Designing a Minibinder for Aureimonas Dihydrofolate Reductase

The starting design is a 73-residue minibinder that rests its first and third helices against dihydrofolate reductase from Aureimonas. All structures and outcomes here are computed; none has been measured.

Target: MSETDRPPRLVAVVAMARNRVIGARGAMPWTLPSDLRHFRELTLGRPMIMGRKTFEAIGKALDGRDTIVLSRRPEIERADVLTVADAETALKAARMMAASRGSNEIVIAGGGEIYHHFLGQIDRIELTRVEADPAGDTFFPDFENEGFERRSERTPPQNPRDSAPMRFETWERTGAPPR

Starting design: QIEEEARAFVKQLIKEFDSMKKSQISRAKKRVKRLLRSSSSVSPRTKRILKYFLRALDKLEESSSSEEEEEEQ

Co-folded model of the target and the binder:
């Protein structure tokens, strides 16, 4: 049995403020070029699952990645996106795309409902801690009680175009996946 | 129209892929190949997805054949 026969790992990629805000009215309440570059590096060559609001905030599917939008509104008539109505279908599509590319990972890219739905299946969280306390209406789920341990942390070089300082953390699930 | 049929078939493949039997795999491959030959009527992204599925179906067919040969022996 080769490694390519195992299901790919699910990796959440997320930027979260000190107050756990990840979004406000369908947009991110910060401007962080350093995090956008980090996001690209973490997601390139991988299938990504995201919600409709997150996709609309990005505006276009990112090149070098396969974008799957989970939405019960099939009106997303874009040739650069595969829209599916349920999470099981999204995950199946992502697994097929990952196998076709030789990727062992599928990215969960938000928003809040998507993170909450997949949290129990996520194997790793690539977390950008944004050193700000913005107002917002969308929050990352409490993952600290789900068996994750921080494996690394680094501070990117300062960039004057970033609206706030940040740290990049990697958290990995250490226990058996929840049922 | 052909694009709508192709996208509907892609979604059907996604849902059924893990439970396909040999005859279903063969029929699915034939339909994917037919849709890919209609290139002017199917969007580039849908064609790319169909190509992914064609490769995935080939791989699934190979695994099925190997398992059947092992079971017979």
């Amino acid at each position: 049995m080769s490694e390519t026969d195992r299901p790919p790992r699910l990796v959440a990629v997320v930027a979260m403020a000190r107050n756990r805000v990840i979004g406000a009215r369908g947009a991110m309440p910060w401007t962080l070029p350093s995090d956008l570059r980090h996001f690209r590096e973490l997601t390139l060559g991988r299938p990504m699952i995201m919600g409709r609001k997150t996709f609309e905030a990005i505006g276009k599917a990112l090149d070098g990645r396969d974008t799957i939008v989970l939405s019960r509104r099939p009106e997303i008539e874009r040739a650069d996106v595969l829209t599916v109505a349920d999470a099981e279908t999204a995950l199946k599509a992502a697994r097929m795309m990952a196998a076709s590319r030789g990727s062992n990972e599928i990215v969960i890219a938000g928003g809040g409902e998507i993170y909450h739905h997949f949290l129990g299946q996520i194997d790793r969280i690539e977390l950008t801690r944004v050193e700000a306390d913005p107002a917002g209406d969308t929050f990352f789920p409490d993952f600290e009680n789900e068996g994750f341990e921080r494996r690394s942390e680094r501070t990117p070089p300062q960039n004057p175009r970033d609206s706030a300082p940040m740290r990049f953390e990697t958290w990995e699930r250490t226990g058996a996946p929840p049922r | 129209q052909i694009e709508e049929e192709a996208r509907a078939f892609v979604k059907q493949l996604i849902k059924e892929f893990d439970s396909m039997k040999k005859s279903q795999i063969s029929r699915a491959k034939k339909r994917v190949k037919r849709l890919l030959r209609s290139s002017s009527s199917v969007s580039p992204r849908t064609k790319r997805i169909l190509k992914y599925f064609l490769r995935a179906l080939d791989k699934l067919e190979e695994s099925s054949s190997s398992e059947e040969e092992e079971e017979e022996q």

The binder's Ile14, Phe17, Ile49, Tyr52 and Phe53 lie along a target helix spanning Thr89 to Ser100, while its Arg45 reaches the target's loop at Ala79 and Asp80. Each variant carries one binder mutation and is compared with the parent sequence, the best design so far.

1. Binder Arg48, in helix 3, forms a salt bridge with target Asp66 and lies near the like-charged target Arg101. After Arg48→Lys, is binding more or less avid? Result: Less avid, the prediction suggests. No dependable pose emerges, so positive charge alone seems insufficient here.

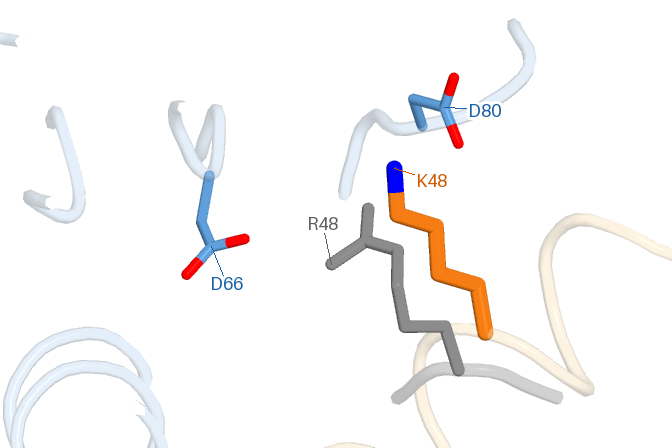
Arg48→Lys near target Asp66 and Asp80, with the old side chain gray, the new one orange and target residues blue. Here and below, any dashes link polar atoms that lie close in one sampled model; some don't hold up in repeat predictions, and the text doesn't count them.

2. Binder Ile49, in helix 3, rests against target Met97. Would dropping Ile49→Phe from the panel mean missing a better binder? Result: No, predicted binding is about the same. The pose shifts, the ring meets target Val81 and Leu82, and polar contacts form elsewhere, apparently trading one fit for an equivalent one. Ile49 stays.

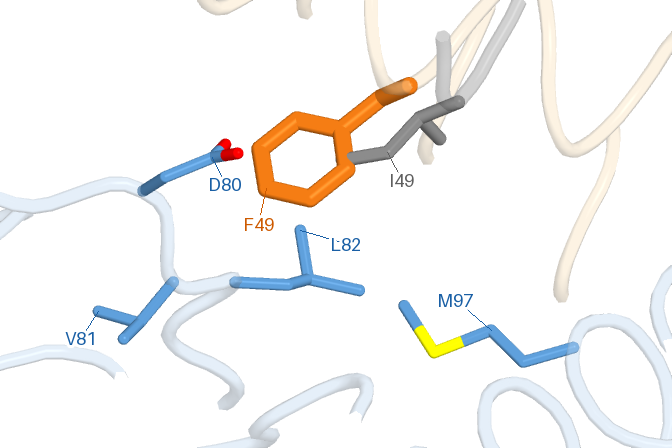
Ile49→Phe with target Asp80, Val81, Leu82 and Met97.

3. Binder Leu13, in helix 1, only grazes target Met96. True or false: Leu13→Phe would cost some binding. Result: True, predicted binding falls. The variant has no reliable placement, and the slight original contact does not explain why.

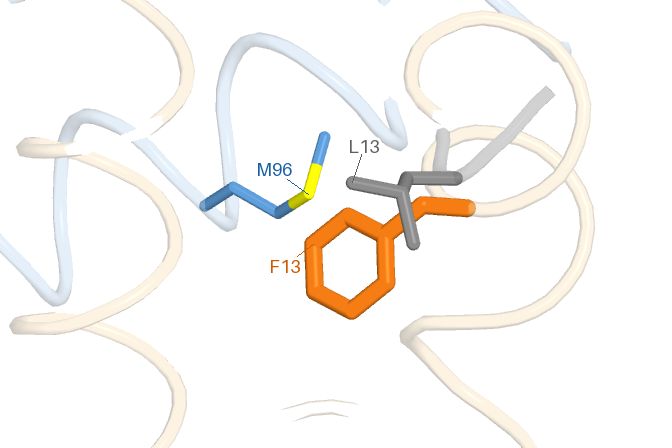
Leu13→Phe beside target Met96.

4. Binder Lys15, in helix 1, brushes target Thr89 and Lys92. Does Lys15→Glu make binding more or less avid? Result: Apparently neither; predicted binding looks unchanged. Glutamate only skims Lys92, probably too loosely for the opposite charges to help. Lys15 stays.

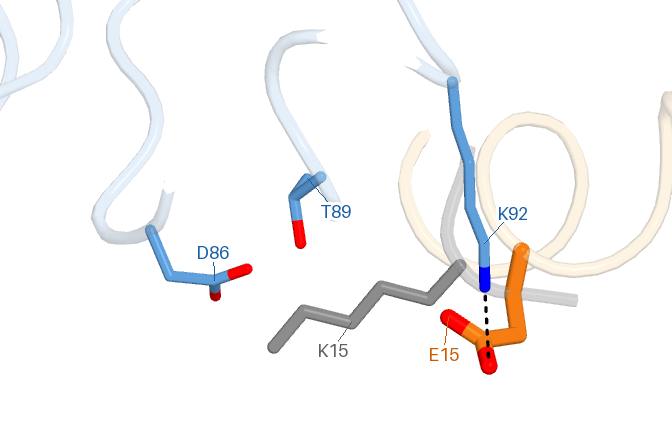
Lys15→Glu with target Asp86, Thr89 and Lys92.

5. Binder Arg55, in helix 3, lightly touches target Ser100. Would leaving out Arg55→Leu mean missing a better binder? Result: No, drop it; predicted binding declines. The pose becomes uncertain. A long polar side chain may suit this spot beside a serine, though so faint a contact is thin evidence.

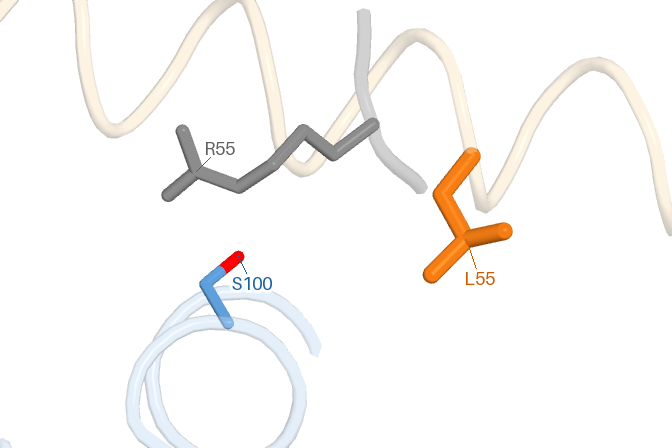
Arg55→Leu beside target Ser100.

6. Binder Lys11, in helix 1, hydrogen-bonds to the backbone of target Thr83. True or false: Lys11→Asn would weaken binding. Result: True, some predicted binding is lost. No trustworthy pose is found. Asparagine may be too short to reach that backbone, and it also favors helices less than lysine does.

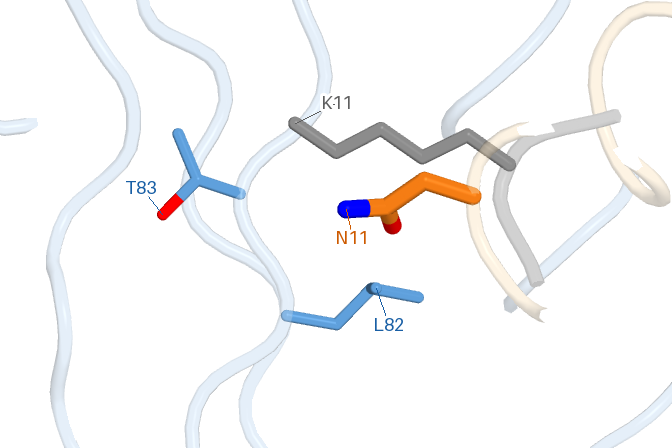
Lys11→Asn with target Leu82 and Thr83.

7. Binder Phe53, in helix 3, lies against target Met96. After Phe53→Glu, is the target held more or less avidly? Result: Less avidly, by prediction. The binder finds no settled position, probably because a charged group is a poor partner for nonpolar methionine.

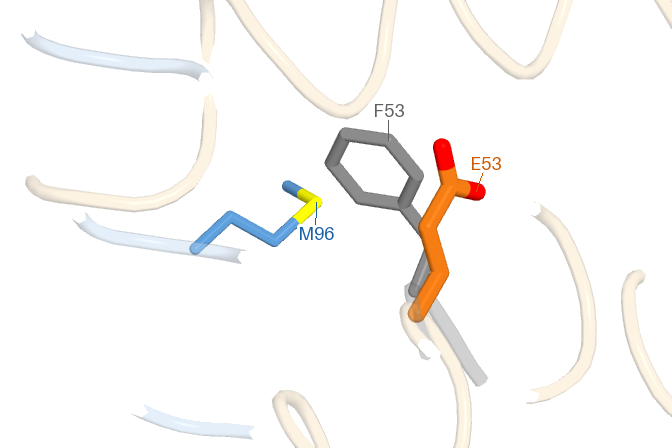
Phe53→Glu beside target Met96.

8. Binder Ile14, in helix 1, nestles against target Thr89, Lys92 and Ala93. Would skipping Ile14→His mean missing a better binder? Result: No, predicted binding declines sharply. With no convincing pose to inspect, the likeliest explanation is that a polar ring fits badly where a branched hydrocarbon sat.

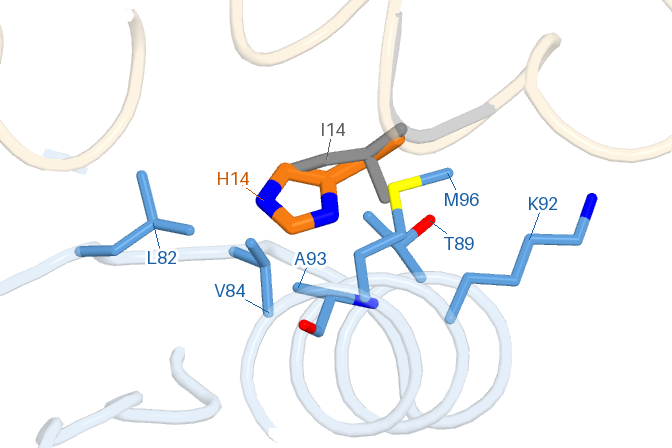
Ile14→His laid onto the parent's pose, with target Leu82, Val84, Thr89, Lys92, Ala93 and Met96.

9. Binder Tyr52, in helix 3, hydrogen-bonds to target Asp66 and Arg101 and leans on Asp66 and Ser100. True or false: Tyr52→Ile would cost some binding. Result: False; it gains predicted binding. Isoleucine packs against target Met97, and its backbone hydrogen-bonds to Ser100. Binder Arg45 gains packing and a salt bridge with target Glu75, plus a hydrogen bond to the Val81 backbone. Compact nonpolar packing and the added loop contacts seem to outweigh tyrosine's exposed hydrogen bonds. This variant becomes the parent sequence.

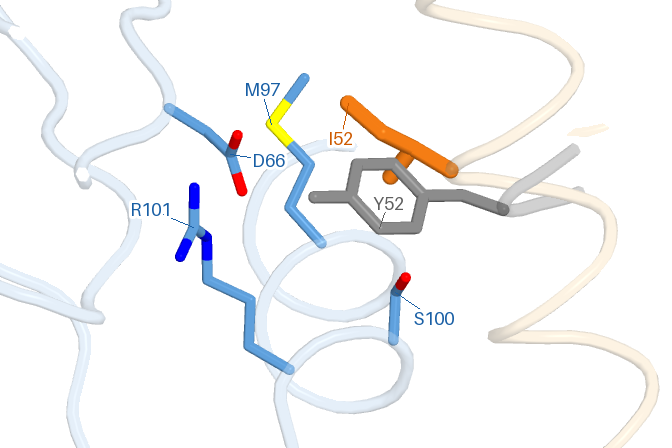
Tyr52→Ile with target Asp66, Met97, Ser100 and Arg101.

10. In this parent, binder Arg48 rests on target Asp80. After Arg48→Trp, is binding more or less avid? Result: Far more avid, the prediction indicates. Tryptophan spreads across target Asp80, Val81 and Leu82. Binder Phe17 gains contact with target Ala99, binder Ile52 with Met96, and binder Arg55 hydrogen-bonds to Ser100. Binder Arg7 loses a salt bridge to target Glu77, and Arg45 gives up its Glu75 packing and Val81 bond. Given lysine's earlier showing, broad surface coverage probably matters more here than charge. The parent sequence now carries both Ile52 and Trp48.

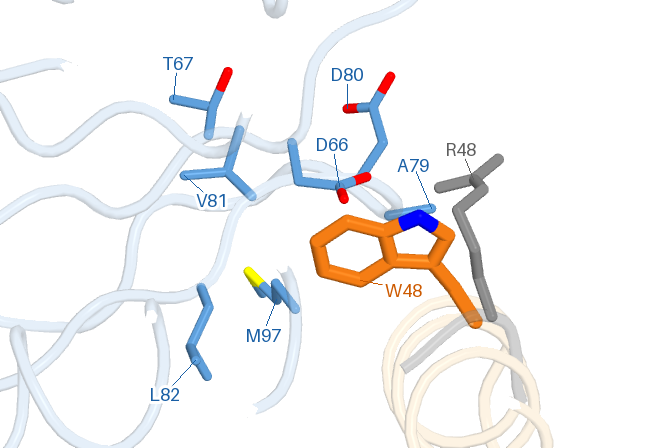
Arg48→Trp with target Asp66, Thr67, Ala79, Asp80, Val81, Leu82 and Met97.

11. Binder Lys59, in helix 3, just reaches target Ala99 and Ser100. Would omitting Lys59→Arg mean missing a better binder? Result: No, it is predicted to bind about equally. Arginine lies against Ser100 and hydrogen-bonds to its backbone, but such contacts at the interface edge may add little. Lys59 stays.

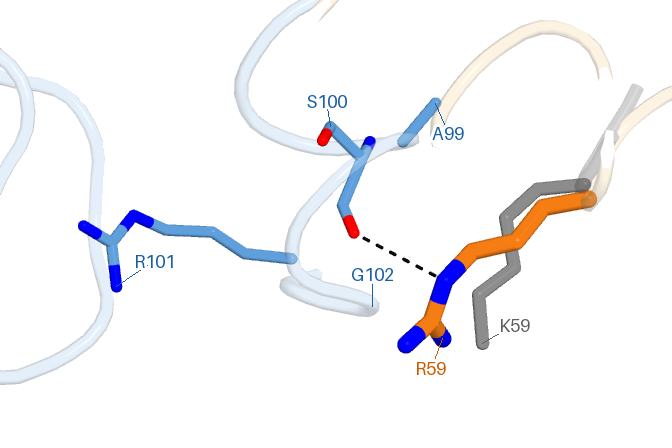
Lys59→Arg with target Ala99, Ser100, Arg101 and Gly102.

12. Binder Ala56, in helix 3, sits against target Met96 and Ser100. True or false: Ala56→Val would cost some binding. Result: True, much predicted binding is lost. Valine touches the same residues, and binder Trp48 gains target Met97. However, binder Asp18 loses a salt bridge to target Arg95, and Ile52 its backbone bond to Ser100. The extra bulk probably disturbs how the helices meet.

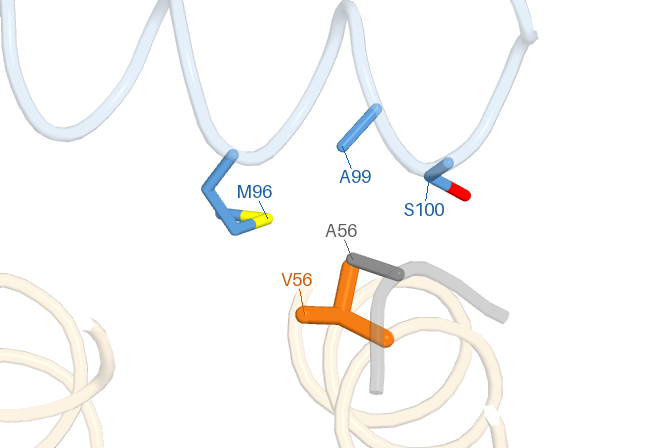
Ala56→Val with target Met96, Ala99 and Ser100.

13. Binder Arg45, in helix 3, forms a salt bridge with target Glu75 and rests on Ala79. Does Arg45→Lys make binding more or less avid? Result: Apparently neither; the prediction is about level. Lysine keeps both partners and hydrogen-bonds to the backbones of target Ile76, Arg78 and Val81, while binder Arg7 loses its own bridge to Glu75. These changes may cancel. Arg45 stays.

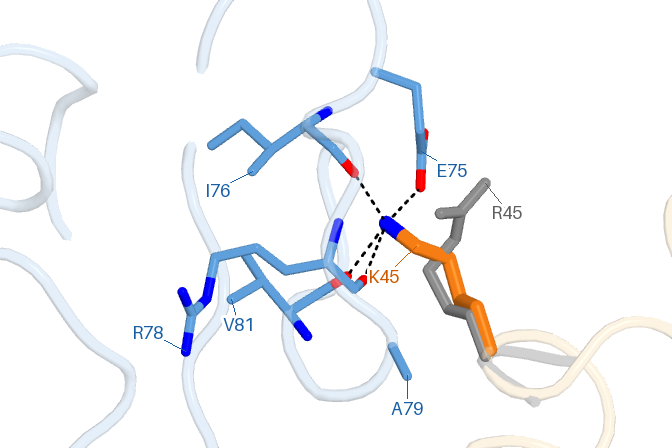
Arg45→Lys with target Glu75, Ile76, Arg78, Ala79 and Val81.

14. Binder Lys15 now grazes only target Lys92. Would dropping Lys15→Gly mean missing a better binder? Result: No, expected binding is about the same. Glycine is likewise hardly in contact with Lys92. Together with the glutamate variant, this suggests the side chain contributes little. The parent is kept.

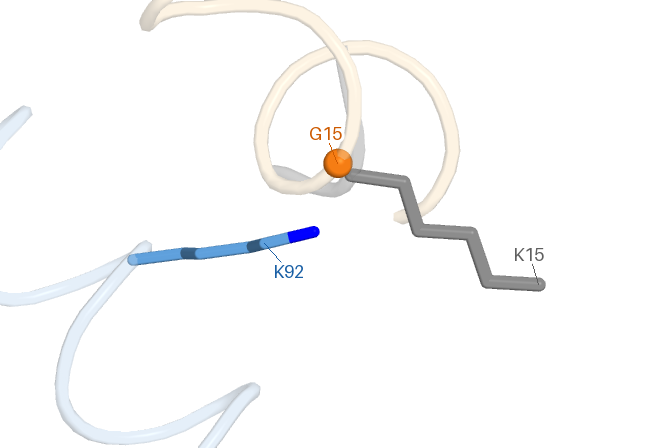
Lys15→Gly beside target Lys92.

15. Binder Ala56 remains against target Met96 and Ser100. True or false: Ala56→Gln would weaken binding. Result: True, predicted binding drops steeply. The pose shifts, leaving glutamine just brushing target Met96 and Ala99. Binder Arg7, Phe17 and Asp18 lose their contacts with target Glu75, Ala99 and Arg95, respectively. Even a flexible side chain seems too large here.

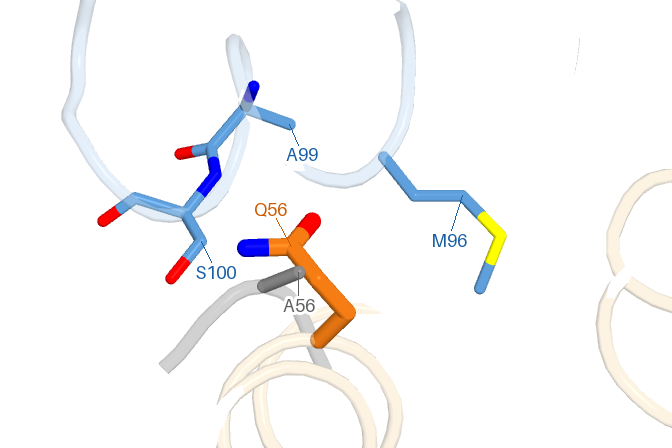
Ala56→Gln with target Met96, Ala99 and Ser100.

16. Binder Lys11 has no lasting target contact in this parent. After Lys11→Met, is binding more or less avid? Result: Neither, as modelled; it looks unchanged. Methionine skims target Thr89. Unlike the earlier asparagine, it has no Thr83 bond to lose, and it suits a helix, either of which could explain the difference. Lys11 stays.

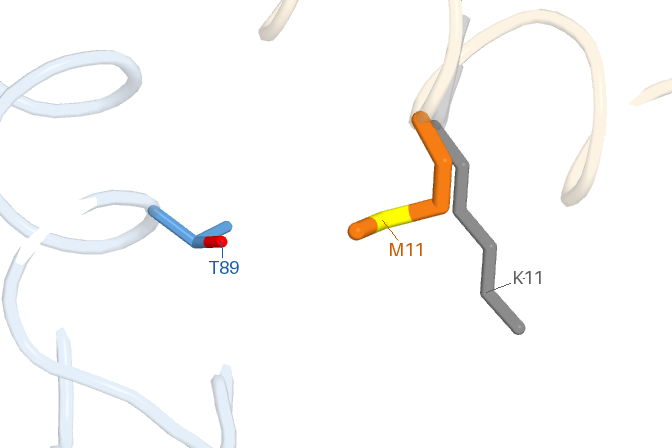
Lys11→Met beside target Thr89.

17. Binder Ala56 touches target Met96 and Ser100. Would passing over Ala56→His mean missing a better binder? Result: No, drop it; predicted binding is far weaker. Histidine packs only against Met96. Binder Arg7, Arg45 and Trp48 pick up target Glu77, Arg78 and Asp66, respectively, but binder Phe17 loses Ala99, Asp18 loses Arg95, and Arg55 no longer packs against Ser100. As with valine and glutamine, crowding is the likely cause.

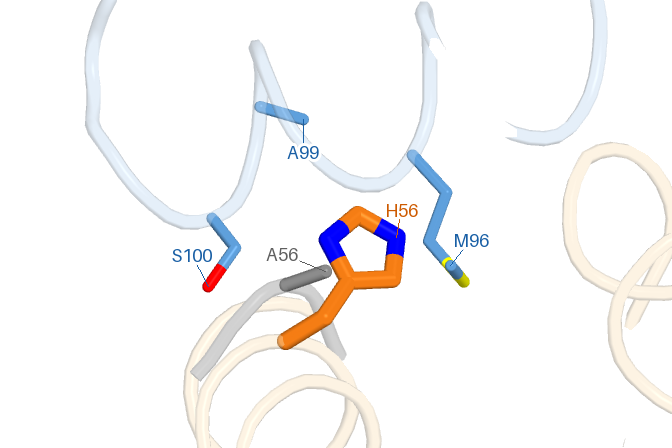
Ala56→His with target Met96, Ala99 and Ser100.

The best design carries Tyr52→Ile and Arg48→Trp. It is predicted to bind far better than the starting design, and its interface is modelled with confidence.

Final design: QIEEEARAFVKQLIKEFDSMKKSQISRAKKRVKRLLRSSSSVSPRTKWILKIFLRALDKLEESSSSEEEEEEQ

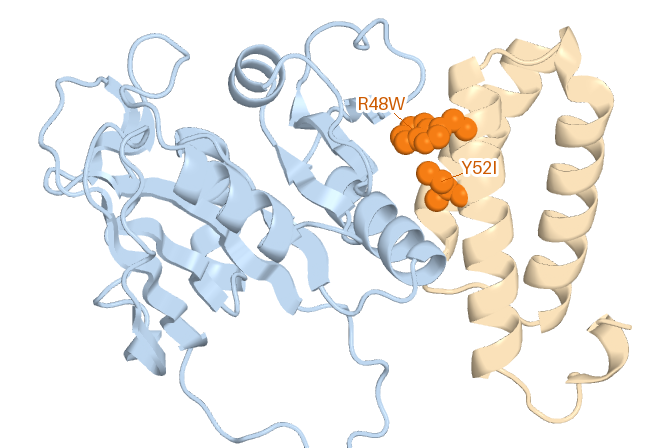
The final complex, with the target pale blue, the binder pale orange and the side chains that differ from the start as orange spheres.

For this target, the predictions favor a nonpolar core along its helix: binder Ile14 against Lys92 and Ala93, Phe17 and Phe53 against Met96, and compact Ile52 against Met96 and Met97. Binder position 48 favors a broad aromatic ring over target Asp80 to Leu82, and position 56 favors small alanine. Around this core, binder Arg7 and Arg45 pair with target Glu75, Asp18 with target Arg95, and Arg55 with target Ser100. Lysine also serves at 45, and positions 15, 49 and 59 tolerate the substitutions tried.

The predictions argue against added bulk at binder position 56, histidine at 14 and glutamate at 53. In the starting design they also disfavor asparagine at 11, phenylalanine at 13, lysine at 48 and leucine at 55. Extra hydrogen bonds at the rim do not by themselves raise predicted binding; a close fit of the core appears to matter more.